The target is a copper chaperone from Cyclonatronum.

Target sequence: MEDTINIRVEGMTCDGCSSRLKKQLEKHPQIQKAEVDHVNGIAMIAGEVTEAMVAEIVEATGFTYKGPDVVN

Starting nanobody, numbered sequentially along its chain: QVQLQESGGGLVMTGGSLRLSCAVSGRTLYRYDIAWFRQAPGKEREFVSGMNWFLGITYSADSVKDRFTISRDKTKNTVYLQMNSLKPEDTAVYYCAAARNYRRSRLGDRNYYAYWGQGTQVTVSS

The predicted pose of the binder on its target:
């Protein structure tokens, strides 16, 4: 069963940044789909994924992982 | 909170098509799952089709998956149900429902959804 992870990301300034991060996330074989919104600094990732996995990809892409986007 | 308004129901002949709309207001939909349910007279409300708004991932009940398509228009905060090849057994009140997703989507479970519209009647005649 697939889960979604919602995250916050800093350092994205344009649509090109959103597309680059989405592309890098979707290259991972355990990621089914990702969407990235650079305006709000958020992304949602579906698949067999962990926070650590997604954080590593975000940092490797050149952006800053700012933790899960949780509602309390 | 989230407010839902269905429209587009009506009377149609067997084999015809209808498109239902669900206008959503109150909040942005980025963290929401949206679904269509239906209830025929004397039956329980059943899942028809649903989607994760942001990702665009969809699921439909087996009974309708080759005839009904859920979609969205982000600029209008609106979810659609395109219903083709309609049959008399599709006659029901159709409800739009919404749930904030936190980690796992349970698109087919009516108890997952916290917000419901008033419903729109679809009647398919022979």
């Amino acid at each position: 069963m697939e889960d979604t992870i919602n995250i916050r990301v800093e350092g994205m300034t344009c649509d090109g940044c959103s597309s680059r991060l989405k592309k890098q996330l979707e290259k991972h074989p355990q990621i089914q789909k990702a969407e990235v919104d650079h305006v709000n600094g958020i992304a949602m990732i579906a698949g067999e994924v962990t926070e650590a996995m997604v954080a590593e990809i975000v940092e490797a892409t050149g952006f800053t992982y700012k933790g899960p986007d949780v509602v309390n | 909170q989230v407010q839902l308004q269905e429209s587009g129901g009506g009377l149609v002949m067997t084999g015809g098509s209808l498109r239902l709309s669900c206008a959503v207001s109150g909040r942005t939909l980025y963290r929401y799952d949206i679904a269509w349910f239906r209830q025929a007279p004397g039956k329980e409300r059943e899942f028809v089709s649903g989607m994760n708004w942001f990702l665009g991932i969809t699921y439909s009940a087996d009974s309708v998956k080759d005839r009904f398509t859920i979609s969205r228009d982000k600029t209008k905060n609106t979810v659609y149900l395109q219903m083709n090849s309609l049959k008399p057994e599709d006659t029901a009140v159709y409800y739009c429902a919404a749930a904030r997703n936190y980690r796992r989507s349970r698109l087919g479970d009516r108890n997952y959804y916290a917000y419901w519209g008033q419903g729109t009647q679809v009647t398919v005649s022979s």

All structures and binding effects described here are computed predictions, not laboratory measurements.

## Variant 1

Q: Do N to H at position 52, F to M at 54, L to M at 55 and N to I at 101 strengthen the nanobody's predicted binding?

A: No, predicted binding gets far weaker, so the starting design remains the template, the best design so far. There, CDR2 residues F54 and L55 both lie against target E35 and M44. The variant has no reliable placement, and no single substitution can be blamed.

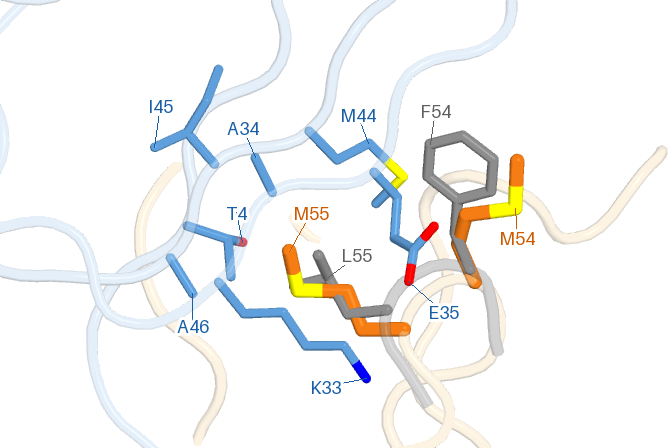
The substitutions to M at 54 and 55 near target K33, E35 and M44, with old side chains gray, new ones orange and target residues blue. Each close-up shows one of several predicted models, with close polar atoms joined by dashes; the text counts only contacts that most of the models share.

## Variant 2

Q: Is R to S at position 103 expected to keep, gain or lose binding?

A: It is likely to lose binding. In CDR3, R103 hydrogen-bonds through its backbone to target T4. Serine has the same backbone groups, yet the variant's placement is uncertain, suggesting that the side chain matters too.

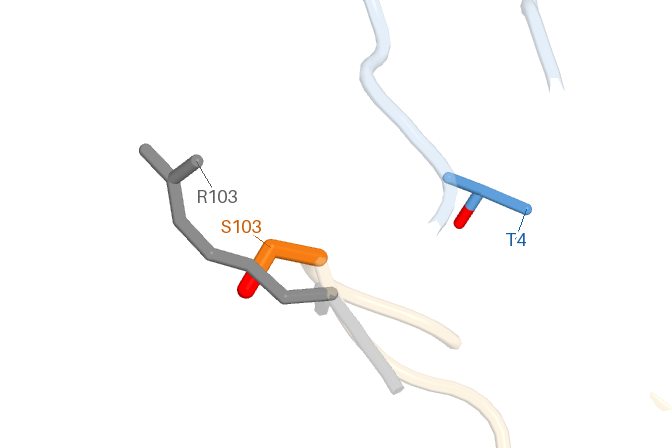
R to S at position 103, beside target T4.

## Variant 3

Q: If the binder carried F to N at position 54, would its predicted binding get stronger?

A: No, it is predicted to weaken greatly. F54 rests against target E35, D37, A43 and M44. Small, polar asparagine probably cannot cover this patch, and no clear binding mode emerges.

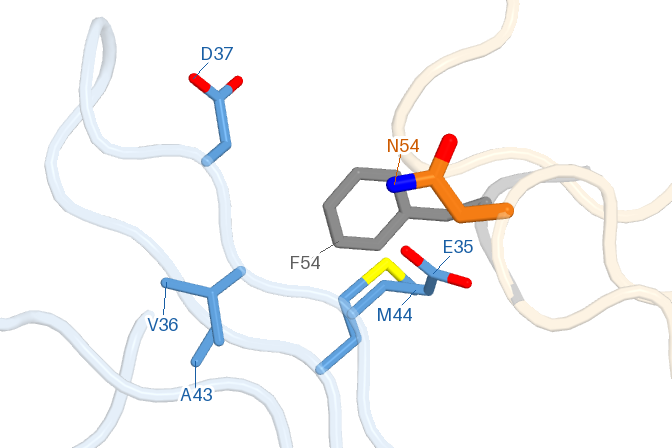
F to N at position 54, near target E35, D37 and M44.

## Variant 4

Q: Does G to D at position 108 strengthen predicted binding?

A: Yes, it strengthens predicted binding, and D108 joins the template. Neither residue at this CDR3 position touches the target consistently, so contacts do not explain the gain.

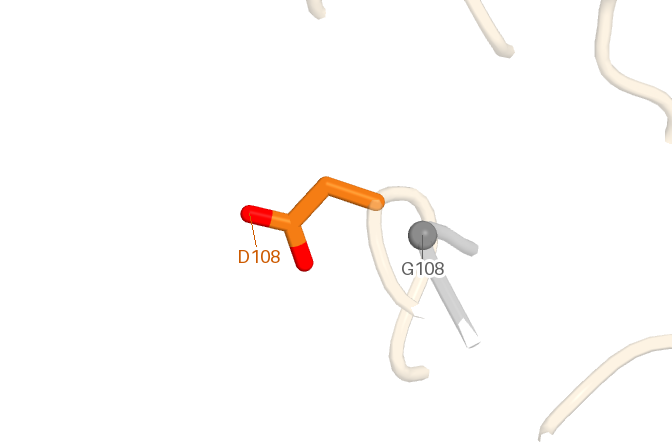
G to D at position 108, with no target residue close enough to draw.

## Variant 5

Q: Is R to Y at position 103 expected to keep, gain or lose binding?

A: It is likely to lose binding. R103 contacts target D3, T4 and V49. The binder shifts, setting tyrosine against target I5 and P68, with backbone bonds to N6 and D69. Binder Y30 loses its hydrogen bonds to those last two residues, which may outweigh the gains.

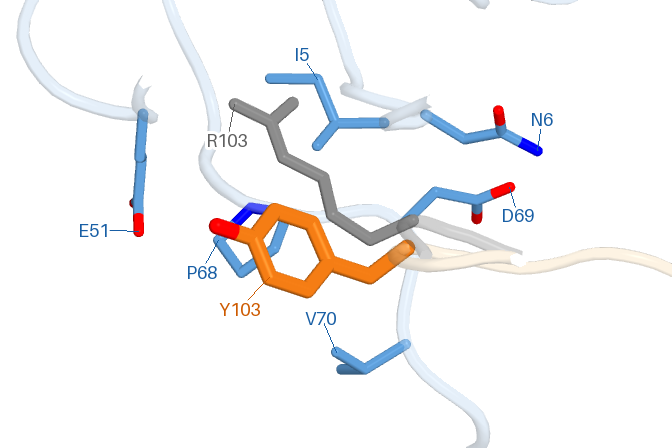
R to Y at position 103 near target I5, N6 and P68, with the old binder overlaid on the new pose.

## Variant 6

Q: With Y to G at position 102, would modelled binding get stronger?

A: No, it would weaken in the model. Y102 only grazes target T4. Glycine forms a backbone hydrogen bond there, but binder Y30 loses its bond to target N6. Extra loop flexibility may also carry a cost.

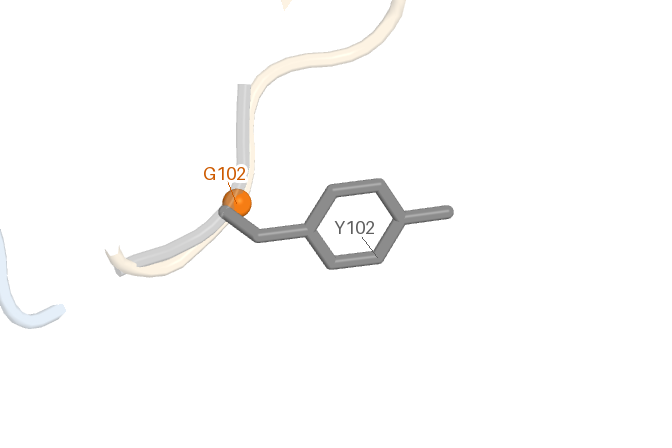
Y to G at position 102, with no target residue close enough to draw.

## Variant 7

Q: Do R to Y at position 31, R to M at 103, R to L at 104 and S to E at 105 strengthen predicted binding?

A: No, predicted binding gets far weaker, with no dependable placement. In the template, CDR1's R31 bonds to target D69's backbone, while binder R103 and R104 sit near target D3. Removing positive charges and adding a negative one probably suits this acidic surface poorly.

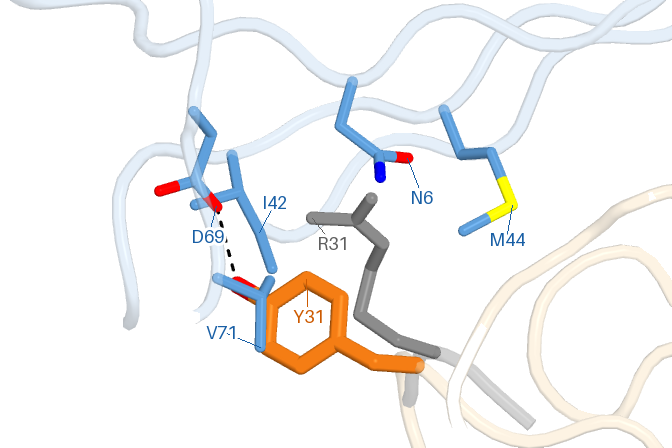
R to Y at position 31, near target N6 and D69.

## Variant 8

Q: Is N to V at position 101 expected to keep, gain or lose binding?

A: A loss is likely. N101 brushes target M44, while valine brushes target T4 and N6. Such faint contacts leave the loss unexplained.

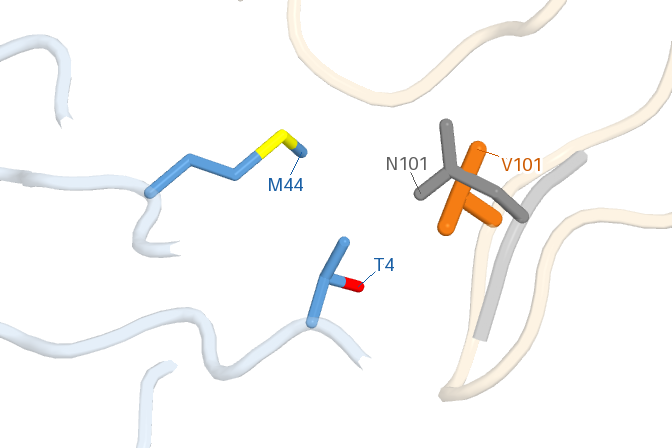
N to V at position 101, near target T4 and M44.

## Variant 9

Q: If the binder carried R to K at position 31, F to R at 54, Y to K at 102 and R to Y at 103, would predicted binding get stronger?

A: No, it is predicted to weaken sharply, and the binder finds no settled position. Burying a charge where F54 meets target M44 may contribute, though that substitution is not tested alone.

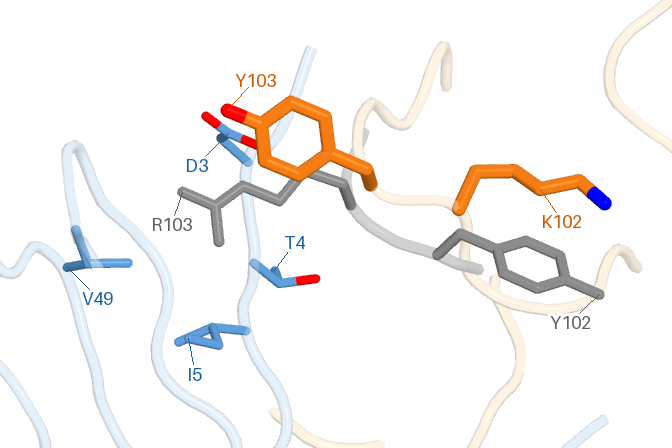
Y to K at 102 and R to Y at 103, overlaid on the earlier pose near target D3, T4 and V49.

## Variant 10

Q: Does Y to S at position 30 strengthen predicted binding?

A: No, predicted binding gets weaker. In CDR1, Y30 hydrogen-bonds to target N6 and D69 and leans on I42 and M44. Serine seems too short to replace those contacts, and binder R31 also loses its hold on target N6 and D69.

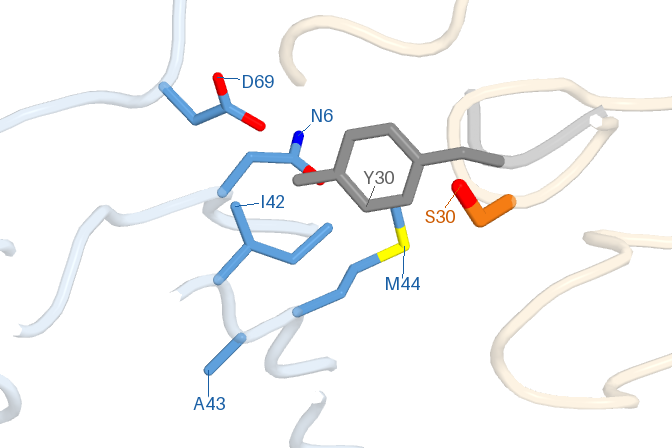
Y to S at position 30, near target N6, I42 and D69.

## Variant 11

Q: Is N to F at position 101 expected to keep, gain or lose binding?

A: A large loss is likely, with no convincing complex. N101 scarcely reaches target M44, so the trouble may be fitting a bulky ring rather than losing a contact.

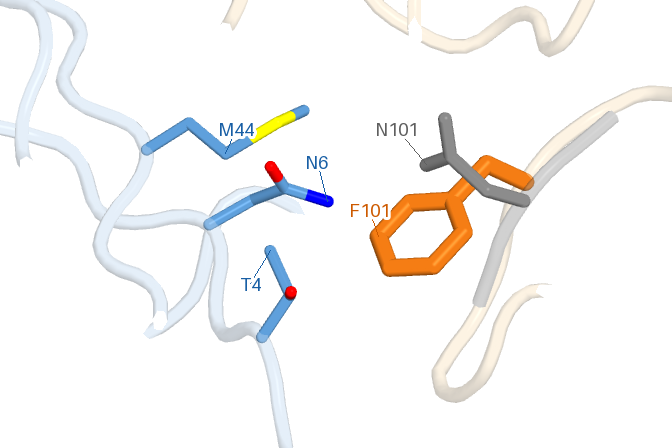
N to F at position 101, near target T4, N6 and M44.

## Variant 12

Q: With Y to F at position 30, F to L at 54, L to I at 55 and R to I at 103, would modelled binding get stronger?

A: No, it would weaken greatly in the model, leaving the placement uncertain. Y30's hydrogen-bonding hydroxyl disappears, as does R103's charge, and both side chains over target E35 and M44 change shape. Their effects cannot be separated.

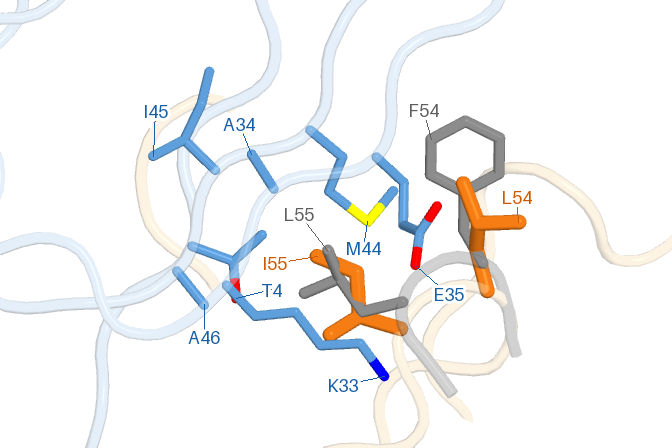
F to L at 54 and L to I at 55, near target K33, E35 and M44.

## Variant 13

Q: Does Y to D at position 102 strengthen predicted binding?

A: No, predicted binding gets weaker. Like glycine, aspartate turns a glancing contact with target T4 into a backbone hydrogen bond without benefit. Tyrosine may support this template's loop shape.

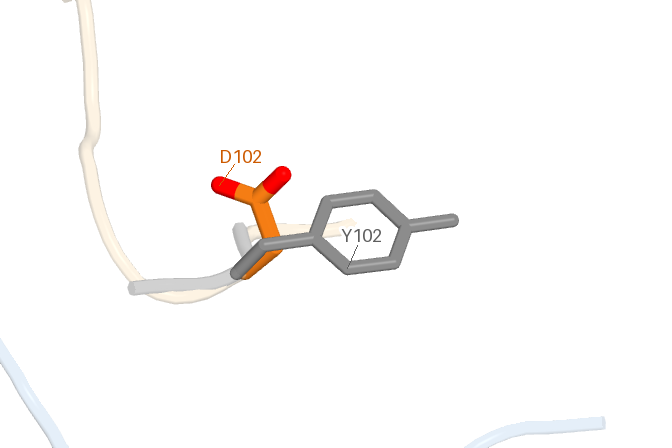
Y to D at position 102, with no target residue close enough to draw.

## Variant 14

Q: Is a variant with F to M at position 54, N to V at 101, Y to G at 102 and R to Y at 103 expected to keep, gain or lose binding?

A: It is likely to gain binding, and all four substitutions enter the template. The binder shifts, and M54 keeps the contacts of F54 while adding target V36 and I42. Two formerly marginal positions engage: V101 meets target N6 and M44, and G102 pairs its backbone with target D69 and V70. Position 103 trades target D3, T4 and V49 for I5, N6 and P68.

Each CDR3 substitution loses predicted binding alone, so they probably cooperate, perhaps with M54, to seat the loop differently.

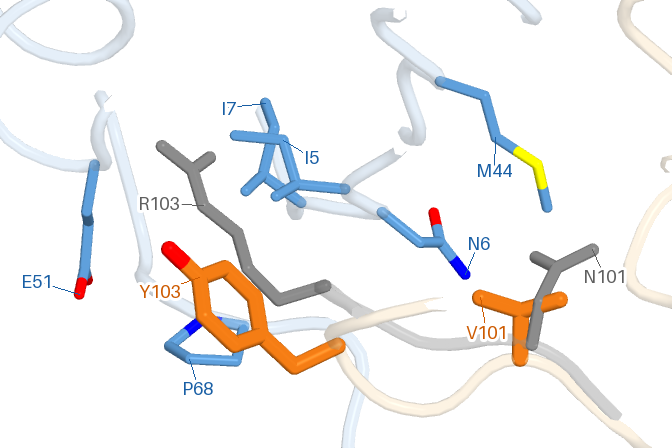
N to V at 101 and R to Y at 103 near target I5, N6, M44 and P68, with the old binder overlaid on the new pose.

## Variant 15

Q: If the binder carried Y to H at position 30, L to F at 55, Y to N at 59 and L to V at 107, would predicted binding get stronger?

A: No, it is predicted to weaken greatly. The binder moves, and positions 59 and 107 release target M1. F55 loses leucine's backbone bond to target K33 and takes over target E35, V36 and M44 from binder M54, suggesting that CDR2 slips along the strand.

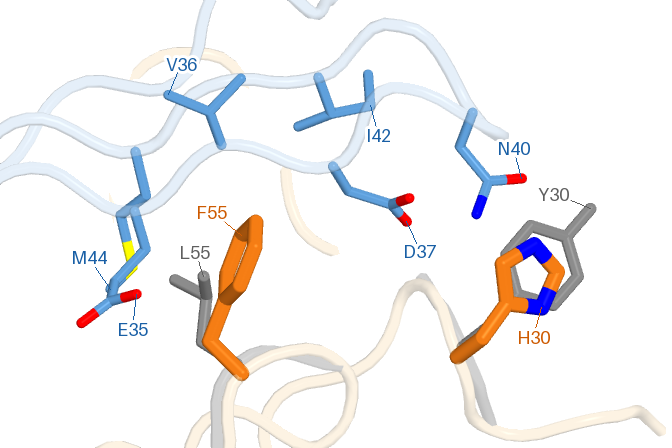
Y to H at 30 and L to F at 55 near target E35, N40 and M44, with the old binder overlaid on the new pose.

## Variant 16

Q: Do L to T at position 55, Y to F at 103, R to K at 104 and S to I at 105 strengthen predicted binding?

A: No, predicted binding gets far weaker, without a trustworthy placement. In the template, R104 forms a salt bridge with target D3, while Y103 and S105 pair backbones with target N6 and T4. The substitutions may disturb this pairing, L55's packing, or both.

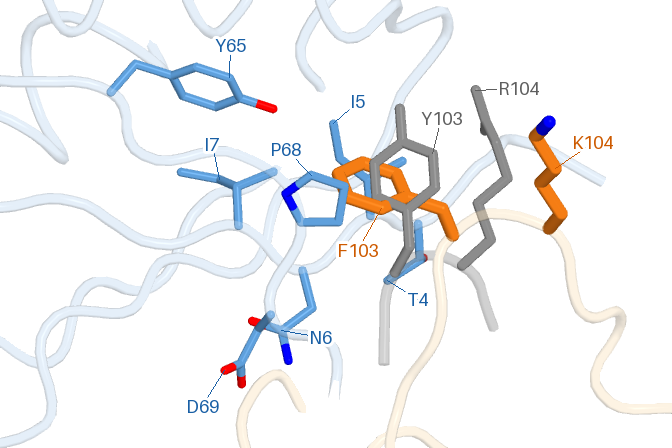
Y to F at 103 and R to K at 104, overlaid on the earlier pose near target I5, N6 and P68.

## Variant 17

Q: Is a variant with R to M at position 31, L to M at 55, R to S at 100 and R to Q at 104 expected to keep, gain or lose binding?

A: A large loss is likely, and no clear complex emerges. The template's R31 and R100 form salt bridges with target D69, and its R104 with target D3. Neutral replacements cannot, a plausible cause, though changing L55 may also matter.

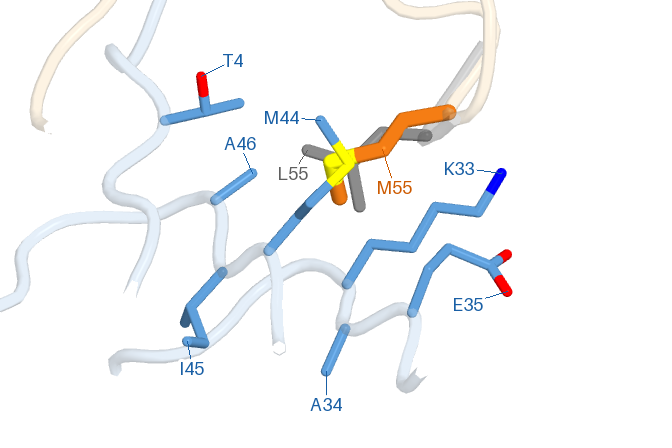
L to M at position 55, near target K33, E35 and M44.

## Variant 18

Q: With Y to I at position 30, would modelled binding get stronger?

A: Yes, it would strengthen in the model, and I30 joins the template. Since variant 14, Y30 contacts target N40 and I42 and no longer bonds to N6 or D69. Isoleucine only skims target D37, N40 and M44, but binder R31 no longer lies close to target R8, possibly easing charge repulsion.

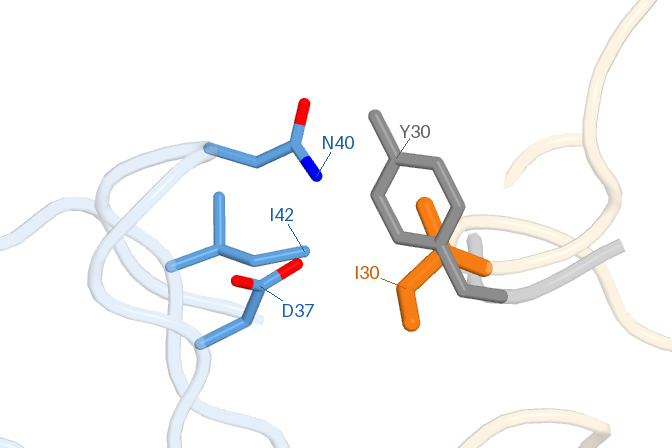
Y to I at position 30, near target D37, N40 and I42.

## What the predictions favor

Variant 18 is the best overall, predicted to bind far better than the start. It carries I30, M54, V101, G102, Y103 and D108.

Final sequence: QVQLQESGGGLVMTGGSLRLSCAVSGRTLIRYDIAWFRQAPGKEREFVSGMNWMLGITYSADSVKDRFTISRDKTKNTVYLQMNSLKPEDTAVYYCAAARVGYRSRLDDRNYYAYWGQGTQVTVSS

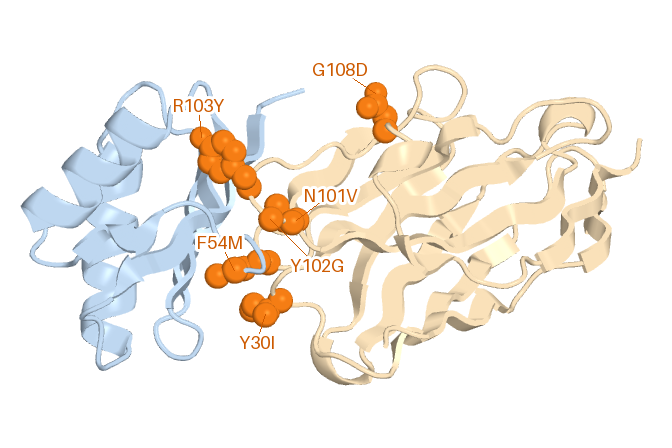
The final complex, with the target pale blue, the binder pale orange and the changed side chains as orange spheres.

The predictions favor hydrophobic side chains at binder positions 54 and 55, covering target M44 and the strand from K33 to D37. They favor arginines at 31, 100 and 104 facing target D69 and D3, with binder Y59 and L107 against target M1. CDR3 does best bonding through its backbone to target T4, N6, D69 and V70, with compact V101, flexible G102 and aromatic Y103 introduced together alongside M54.

They argue against a small polar residue at 54, a bulky ring at 101, and combinations that strip away the arginines. Position 30 depends on context: tyrosine beats serine in the earlier pose, while isoleucine beats tyrosine once the binder has shifted.